Interviewer: How does a small protein hold on to a mostly helical surface where oily side chains lie beside charged and polar ones? That is the problem this site on a DUF1367 domain-containing protein from Oxalobacteraceae poses for a 65-residue minibinder.

The target sequence is: MKEIVLTKAAGGVLVPTDPQAAEYIAKLKTGAAVRATVKQQRNPRFHRKFFALLNLAFDAWEPAANTYKGQVVGKNFDQFRNDIVCLAGFYEMAVNLRGETRLTAKSISFANMGQAEFDDLYNATVNVILKHILTTYDRDTLDAVMDQLLGFF

The starting binder is: QKVYILEVEIEMEDEEKRELYKRRFDRIFERNGYNLELALVLARVIIRNLSEEIIGFEAKVRVLN

Predicted structure:
Amino acid sequence: MKEIVLTKAAGGVLVPTDPQAAEYIAKLKTGAAVRATVKQQRNPRFHRKFFALLNLAFDAWEPAANTYKGQVVGKNFDQFRNDIVCLAGFYEMAVNLRGETRLTAKSISFANMGQAEFDDLYNATVNVILKHILTTYDRDTLDAVMDQLLGFF
Amino acid sequence: QKVYILEVEIEMEDEEKRELYKRRFDRIFERNGYNLELALVLARVIIRNLSEEIIGFEAKVRVLN
């Protein structure tokens, strides 16, 4: 199941809120029908801020290995988000059809999230990103970058 | 330490928005003139968010001695 965030625009239409939502919709053929479950977010700024951070880190991320069985494999944002959120400590354990235990990122409901809970998620995610992806940034630098990115819009 | 000047050309139908976005990009690039990699990352993320409105985008980079 793909999760994207949409914003209500003038005329009662739902438009993509971020680049990942826009890319998903752009891949749909004109006239395609989709089935969706829709929840209204109480704090849409939480989702916008969190995914802006993930998109910043994803753009900078250069994976060490990009081939599999002789084929080049590109970056996948959903897999990246899952790995970052798991490393931040927000995971569940599940067993797949092969009997292997896997870590899966917890489902995050921004609609029901309070400020303190969001700050915990965000700060933990920042720490993972600074440790593994944006290793030359200190926290003040990342915060300044996030302010500029979010302030553009 | 090198200082980079980034100038943008934006092509879009709405001239008022084109000038607004150009000013906002210029501000970001001025703030990040000492970190070209970061300036380019910011630009790429922002352009991705604007992809439905922008017909074309070009950034030119110069180095100040």

Designer: It has to cover the oily parts without stranding polar groups away from water or a partner, and this binder brings two helices to the job. Every structure and outcome we discuss is computed, and none is an experimental measurement.

Interviewer: What does F25->Y do, in the binder's first helix?

Designer: It is predicted to weaken binding, so the starting design remains the running best. F25 rests against target F152, while the tyrosine mutant cannot be placed reliably on the target. The added hydroxyl may be costly to bury, but without a dependable structure that is a guess.

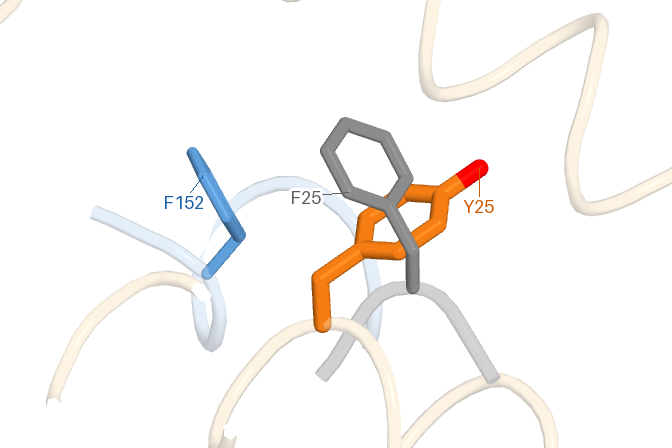
F25->Y beside target F152, with the old side chain in gray, the new one in orange and target residues in blue. The close-ups each come from a single predicted structure, whose polar contacts are dashed; the text goes by what most predictions agree on, which may be fewer bonds.

Interviewer: And I55->P, in a binder loop?

Designer: That mutant is far superior by the score and becomes the running best. Neither residue keeps contact with the target, but the binder shifts. Its R48 now meets target N55, and its N49 reaches target A52 and hydrogen-bonds to N55. Meanwhile binder I28 leaves target F152, and binder L38 and L42 leave target V145. Proline restricts the backbone, so it may favor a loop shape that seats the helices better.

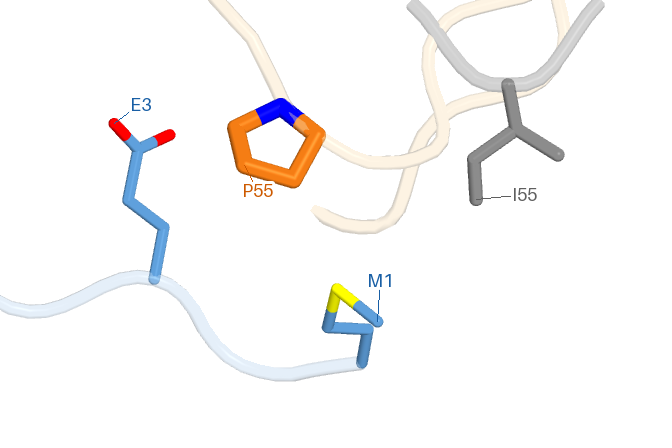
I55->P with target M1 and E3, the old binder overlaid on the new pose.

Interviewer: How does Y21->V fare in the first helix?

Designer: It is less likely to bind, by the model, and is dropped. The tyrosine lies against target F152, which the short valine only grazes. Some contacts form elsewhere, but the hydrogen bond to target N55 and a salt bridge to target R48 disappear. I infer that covering F152 from here takes a large side chain.

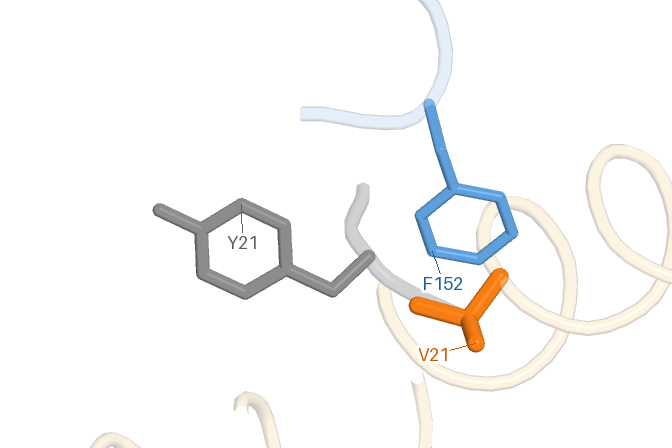
Y21->V next to target F152.

Interviewer: What about the binder's own R48->Y, in the second helix?

Designer: The edit is predicted to be harmless, though no help, so arginine stays. It lies along target N55 and F58, whereas tyrosine finds no lasting partner. Other contacts come and go, and gains such as binder I46 meeting target F153 may offset the losses.

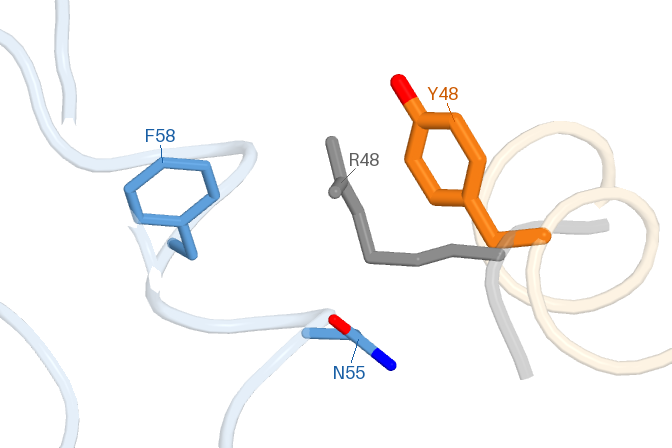
Binder R48->Y with target N55 and F58.

Interviewer: On the same helix, what comes of V41->R?

Designer: It is predicted to strengthen binding and joins the running best. Valine scarcely reaches target L56 and D59. Arginine lies against both, as well as target A60, and forms a salt bridge with D59. Contacts also shift elsewhere, but a long hydrocarbon stem with a positive tip seems well matched to a leucine beside an acid.

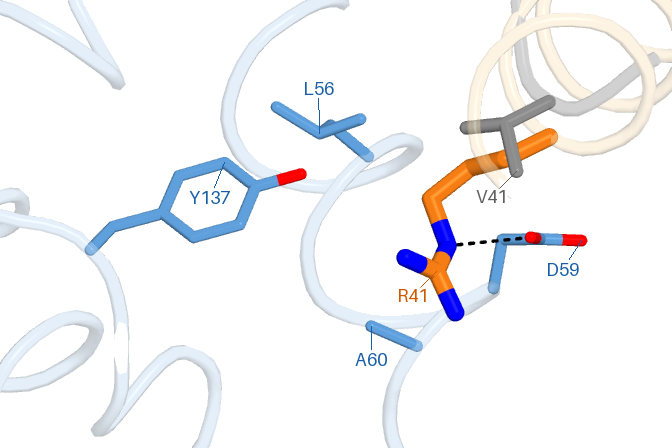
V41->R among target L56, D59, A60 and Y137.

Interviewer: And R44->A, about a turn along?

Designer: This one is inferior by the score, so R44 is retained. The arginine presses against target D59 and makes its own salt bridge to it, while alanine is uncharged and hardly reaches. Binder E52 picks up target P19, but binder R48 loses target N55 and F77. Apparently R41 does not make a second arginine at D59 redundant.

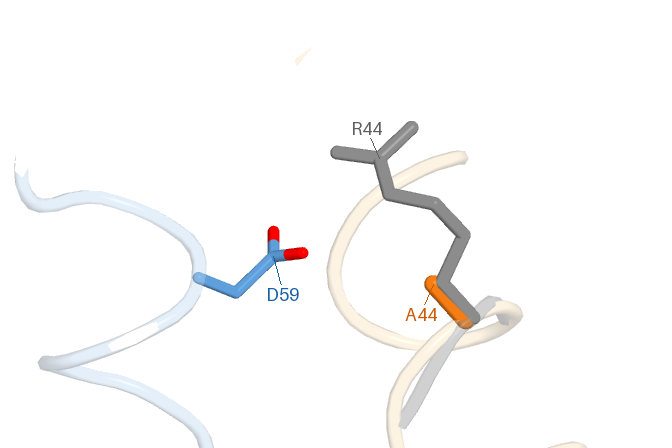
R44->A near target D59, the old binder overlaid on the new pose.

Interviewer: Back in the first helix, what happens with R24->F?

Designer: It is predicted to be very harmful and is not kept. Both side chains touch target F152, but only arginine hydrogen-bonds to that residue's backbone, since a phenyl ring has no donor. Contacts with target Q148, F77 and F153 are also lost elsewhere. This suggests that the hydrogen bond helps position the binder in a way that an oily contact cannot.

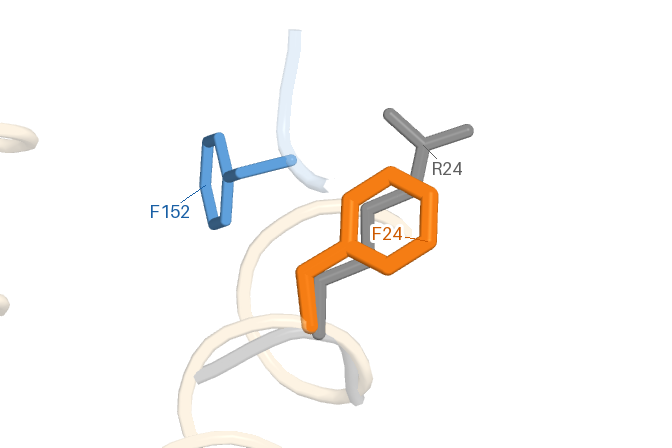
R24->F beside target F152, the old binder overlaid on the new pose.

Interviewer: Does I28->L, on that helix, change the picture?

Designer: The mutant is about level by the score, and I28 stays. Isoleucine sits against target Q148, leucine only brushes it, and binder L50 loses touch with target F152. The exact fit at position 28 seems to matter little between these isomers.

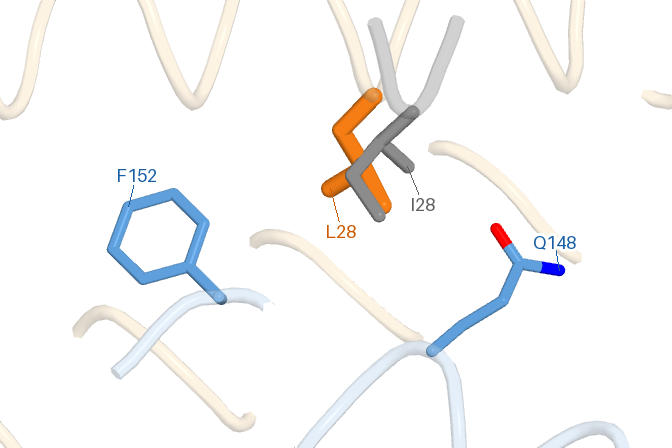
I28->L with target Q148 and F152.

Interviewer: What about the reverse exchange, L50->I, in the second helix?

Designer: Predicted binding is essentially unchanged, so leucine remains. Either residue contacts target F152 and F153, and those rings appear to accept both branching patterns.

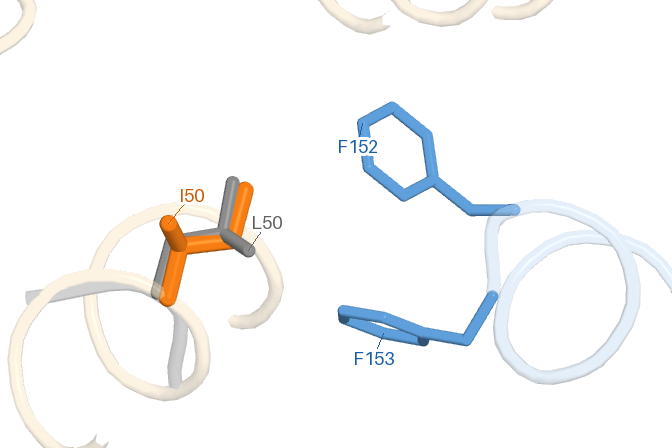
L50->I with target F152 and F153, the old binder overlaid on the new pose.

Interviewer: And next door, N49->M?

Designer: That mutant is more likely to bind, by the model, and becomes the running best. Before the edit, the asparagine rests only on target F153. Methionine keeps that contact and adds target A52 and N55. Its longer, flexible, nonpolar chain probably fills this partly oily space better than a short amide does.

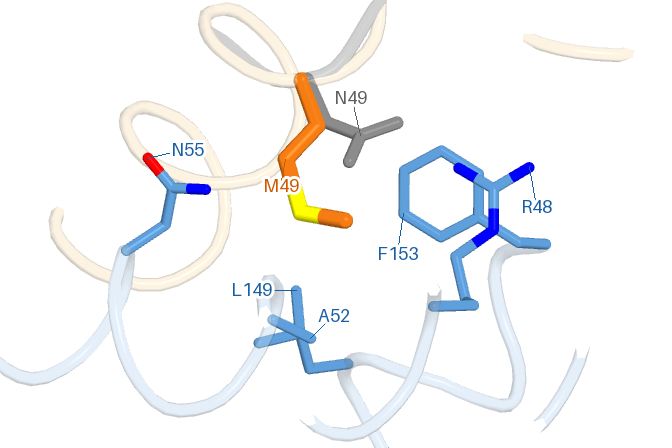
N49->M among target R48, A52, N55, L149 and F153, the old binder overlaid on the new pose.

Interviewer: What does E11->K do in the binder's first strand?

Designer: It is predicted to be neutral and is not carried forward. Neither residue has a stable partner on the target, which may be why reversing the charge is tolerated. Binder R48 loses target F77 at no evident cost.

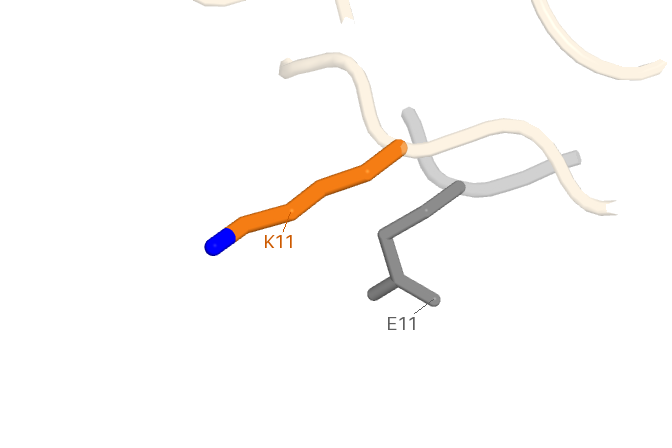
E11->K, with no target residue close enough to draw.

Interviewer: How about I46->M in the second helix?

Designer: It is about as likely to bind, by the model, so isoleucine stays. Both nestle against target L149, F152 and F153, although binder I28 slips off target Q148 in the mutant. Methionine's extra reach finds no new partner here.

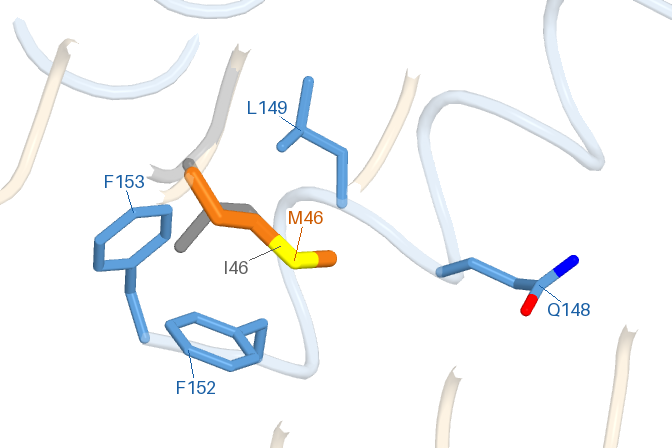
I46->M among target Q148, L149, F152 and F153.

Interviewer: And L20->K in the first helix?

Designer: The score barely moves, and the running best stands. Neither leucine nor lysine engages the target consistently, so the new charge can presumably stay in water.

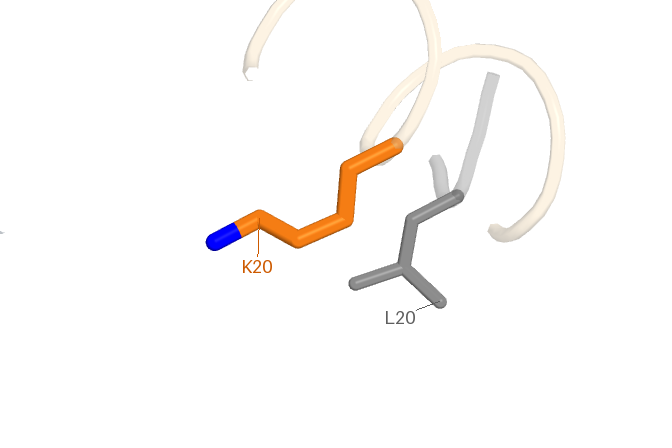
L20->K, with no target residue near enough to show.

Interviewer: Further along that helix, what of R27->K?

Designer: It is predicted to be harmless, without a gain, and R27 is kept. The positive charge is conserved, and neither side chain holds on to the target.

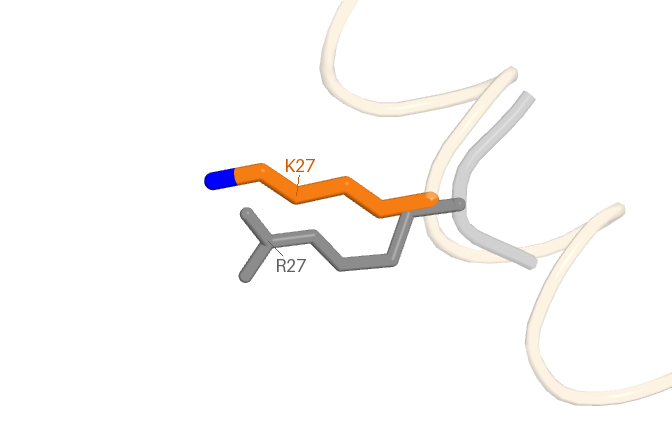
R27->K, with no target residue within drawing range.

Interviewer: What does L64->I do, in the loop at the binder's tail?

Designer: It is predicted neither to strengthen nor to weaken binding, so it is left out. One oily isomer replaces another at a position with no persistent target contact.

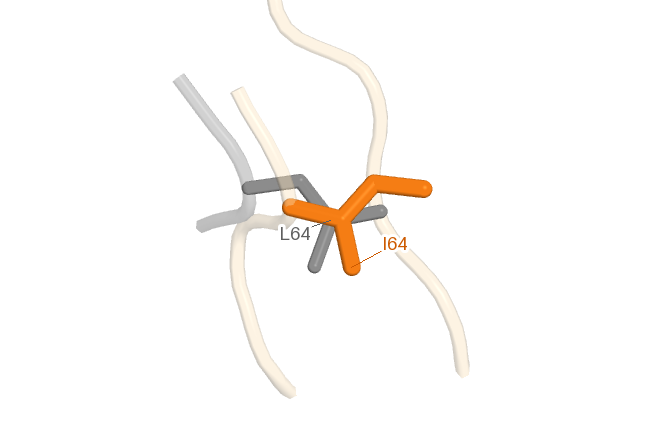
L64->I, with no target residue close enough to appear.

Interviewer: And E53->K, in the second helix?

Designer: The two designs are comparable by the score, and glutamate stays. Binder E53 forms a salt bridge with target R48, which lysine gives up without finding another partner. The contacts do not explain why that loss costs so little.

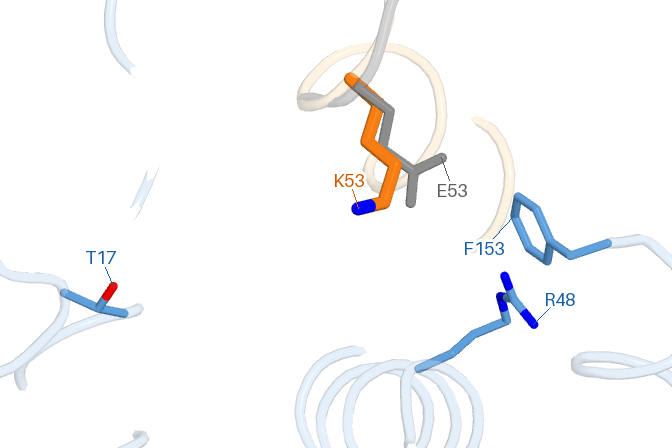
E53->K with target T17, R48 and F153.

Interviewer: What about its neighbor, E52->D?

Designer: That edit is predicted to be neutral and is not adopted. Glutamate has no regular target contact, and aspartate only skims target P16, D18 and P19. The charge is the same, and such faint contact probably adds little.

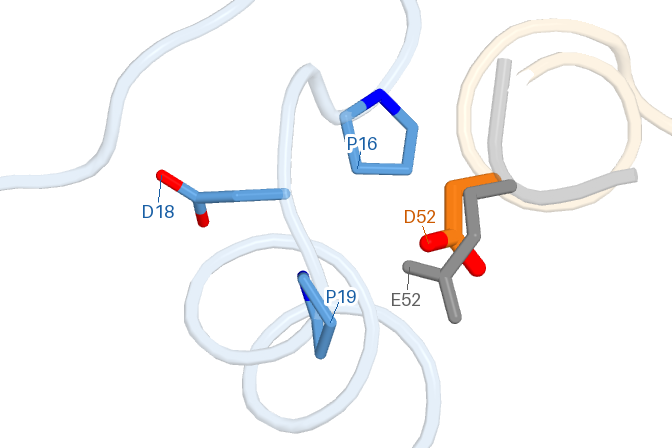
E52->D near target P16, D18 and P19.

Interviewer: Which design ranks highest overall?

Designer: The one carrying V41->R/N49->M/I55->P. It is far superior to the start by the score, and its interface is predicted with confidence.

Its sequence is: QKVYILEVEIEMEDEEKRELYKRRFDRIFERNGYNLELALRLARVIIRMLSEEIPGFEAKVRVLN

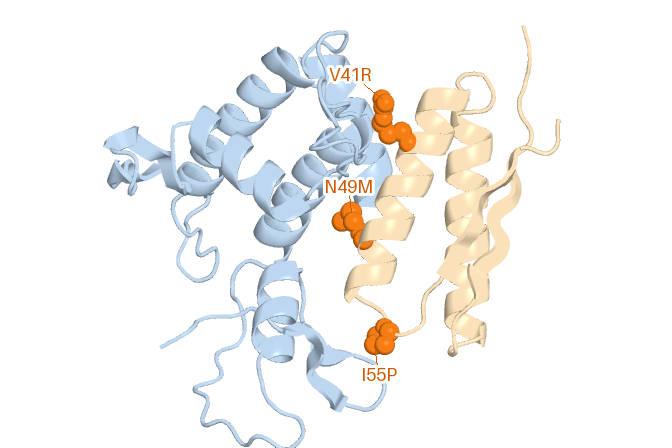
The whole final complex, with the target in pale blue, the binder in pale orange and the side chains that differ from the start as orange spheres.

Interviewer: So what does this target want from a binder?

Designer: The predictions favor nonpolar cover for target L149, F152 and F153. The binder supplies it with aromatic Y21 and F25 and with oily chains at 46 and 50, where a similar residue does about as well. Methionine at binder 49 extends that cover toward target A52 and N55. Binder L38, L42 and V45 also line the interface, and binder N32 hydrogen-bonds to target Q148, though no mutant tests them.

Around that patch, the predictions favor arginine at binder 24 to hydrogen-bond to the backbone of target F152, and at binder 41 and 44 to pair with target D59. They also favor proline at binder 55, probably for its effect on the backbone. The binder changes they argue against are trimming Y21 to valine or R44 to alanine, adding a hydroxyl to F25 and, above all, trading the hydrogen-bonding R24 for a phenyl ring.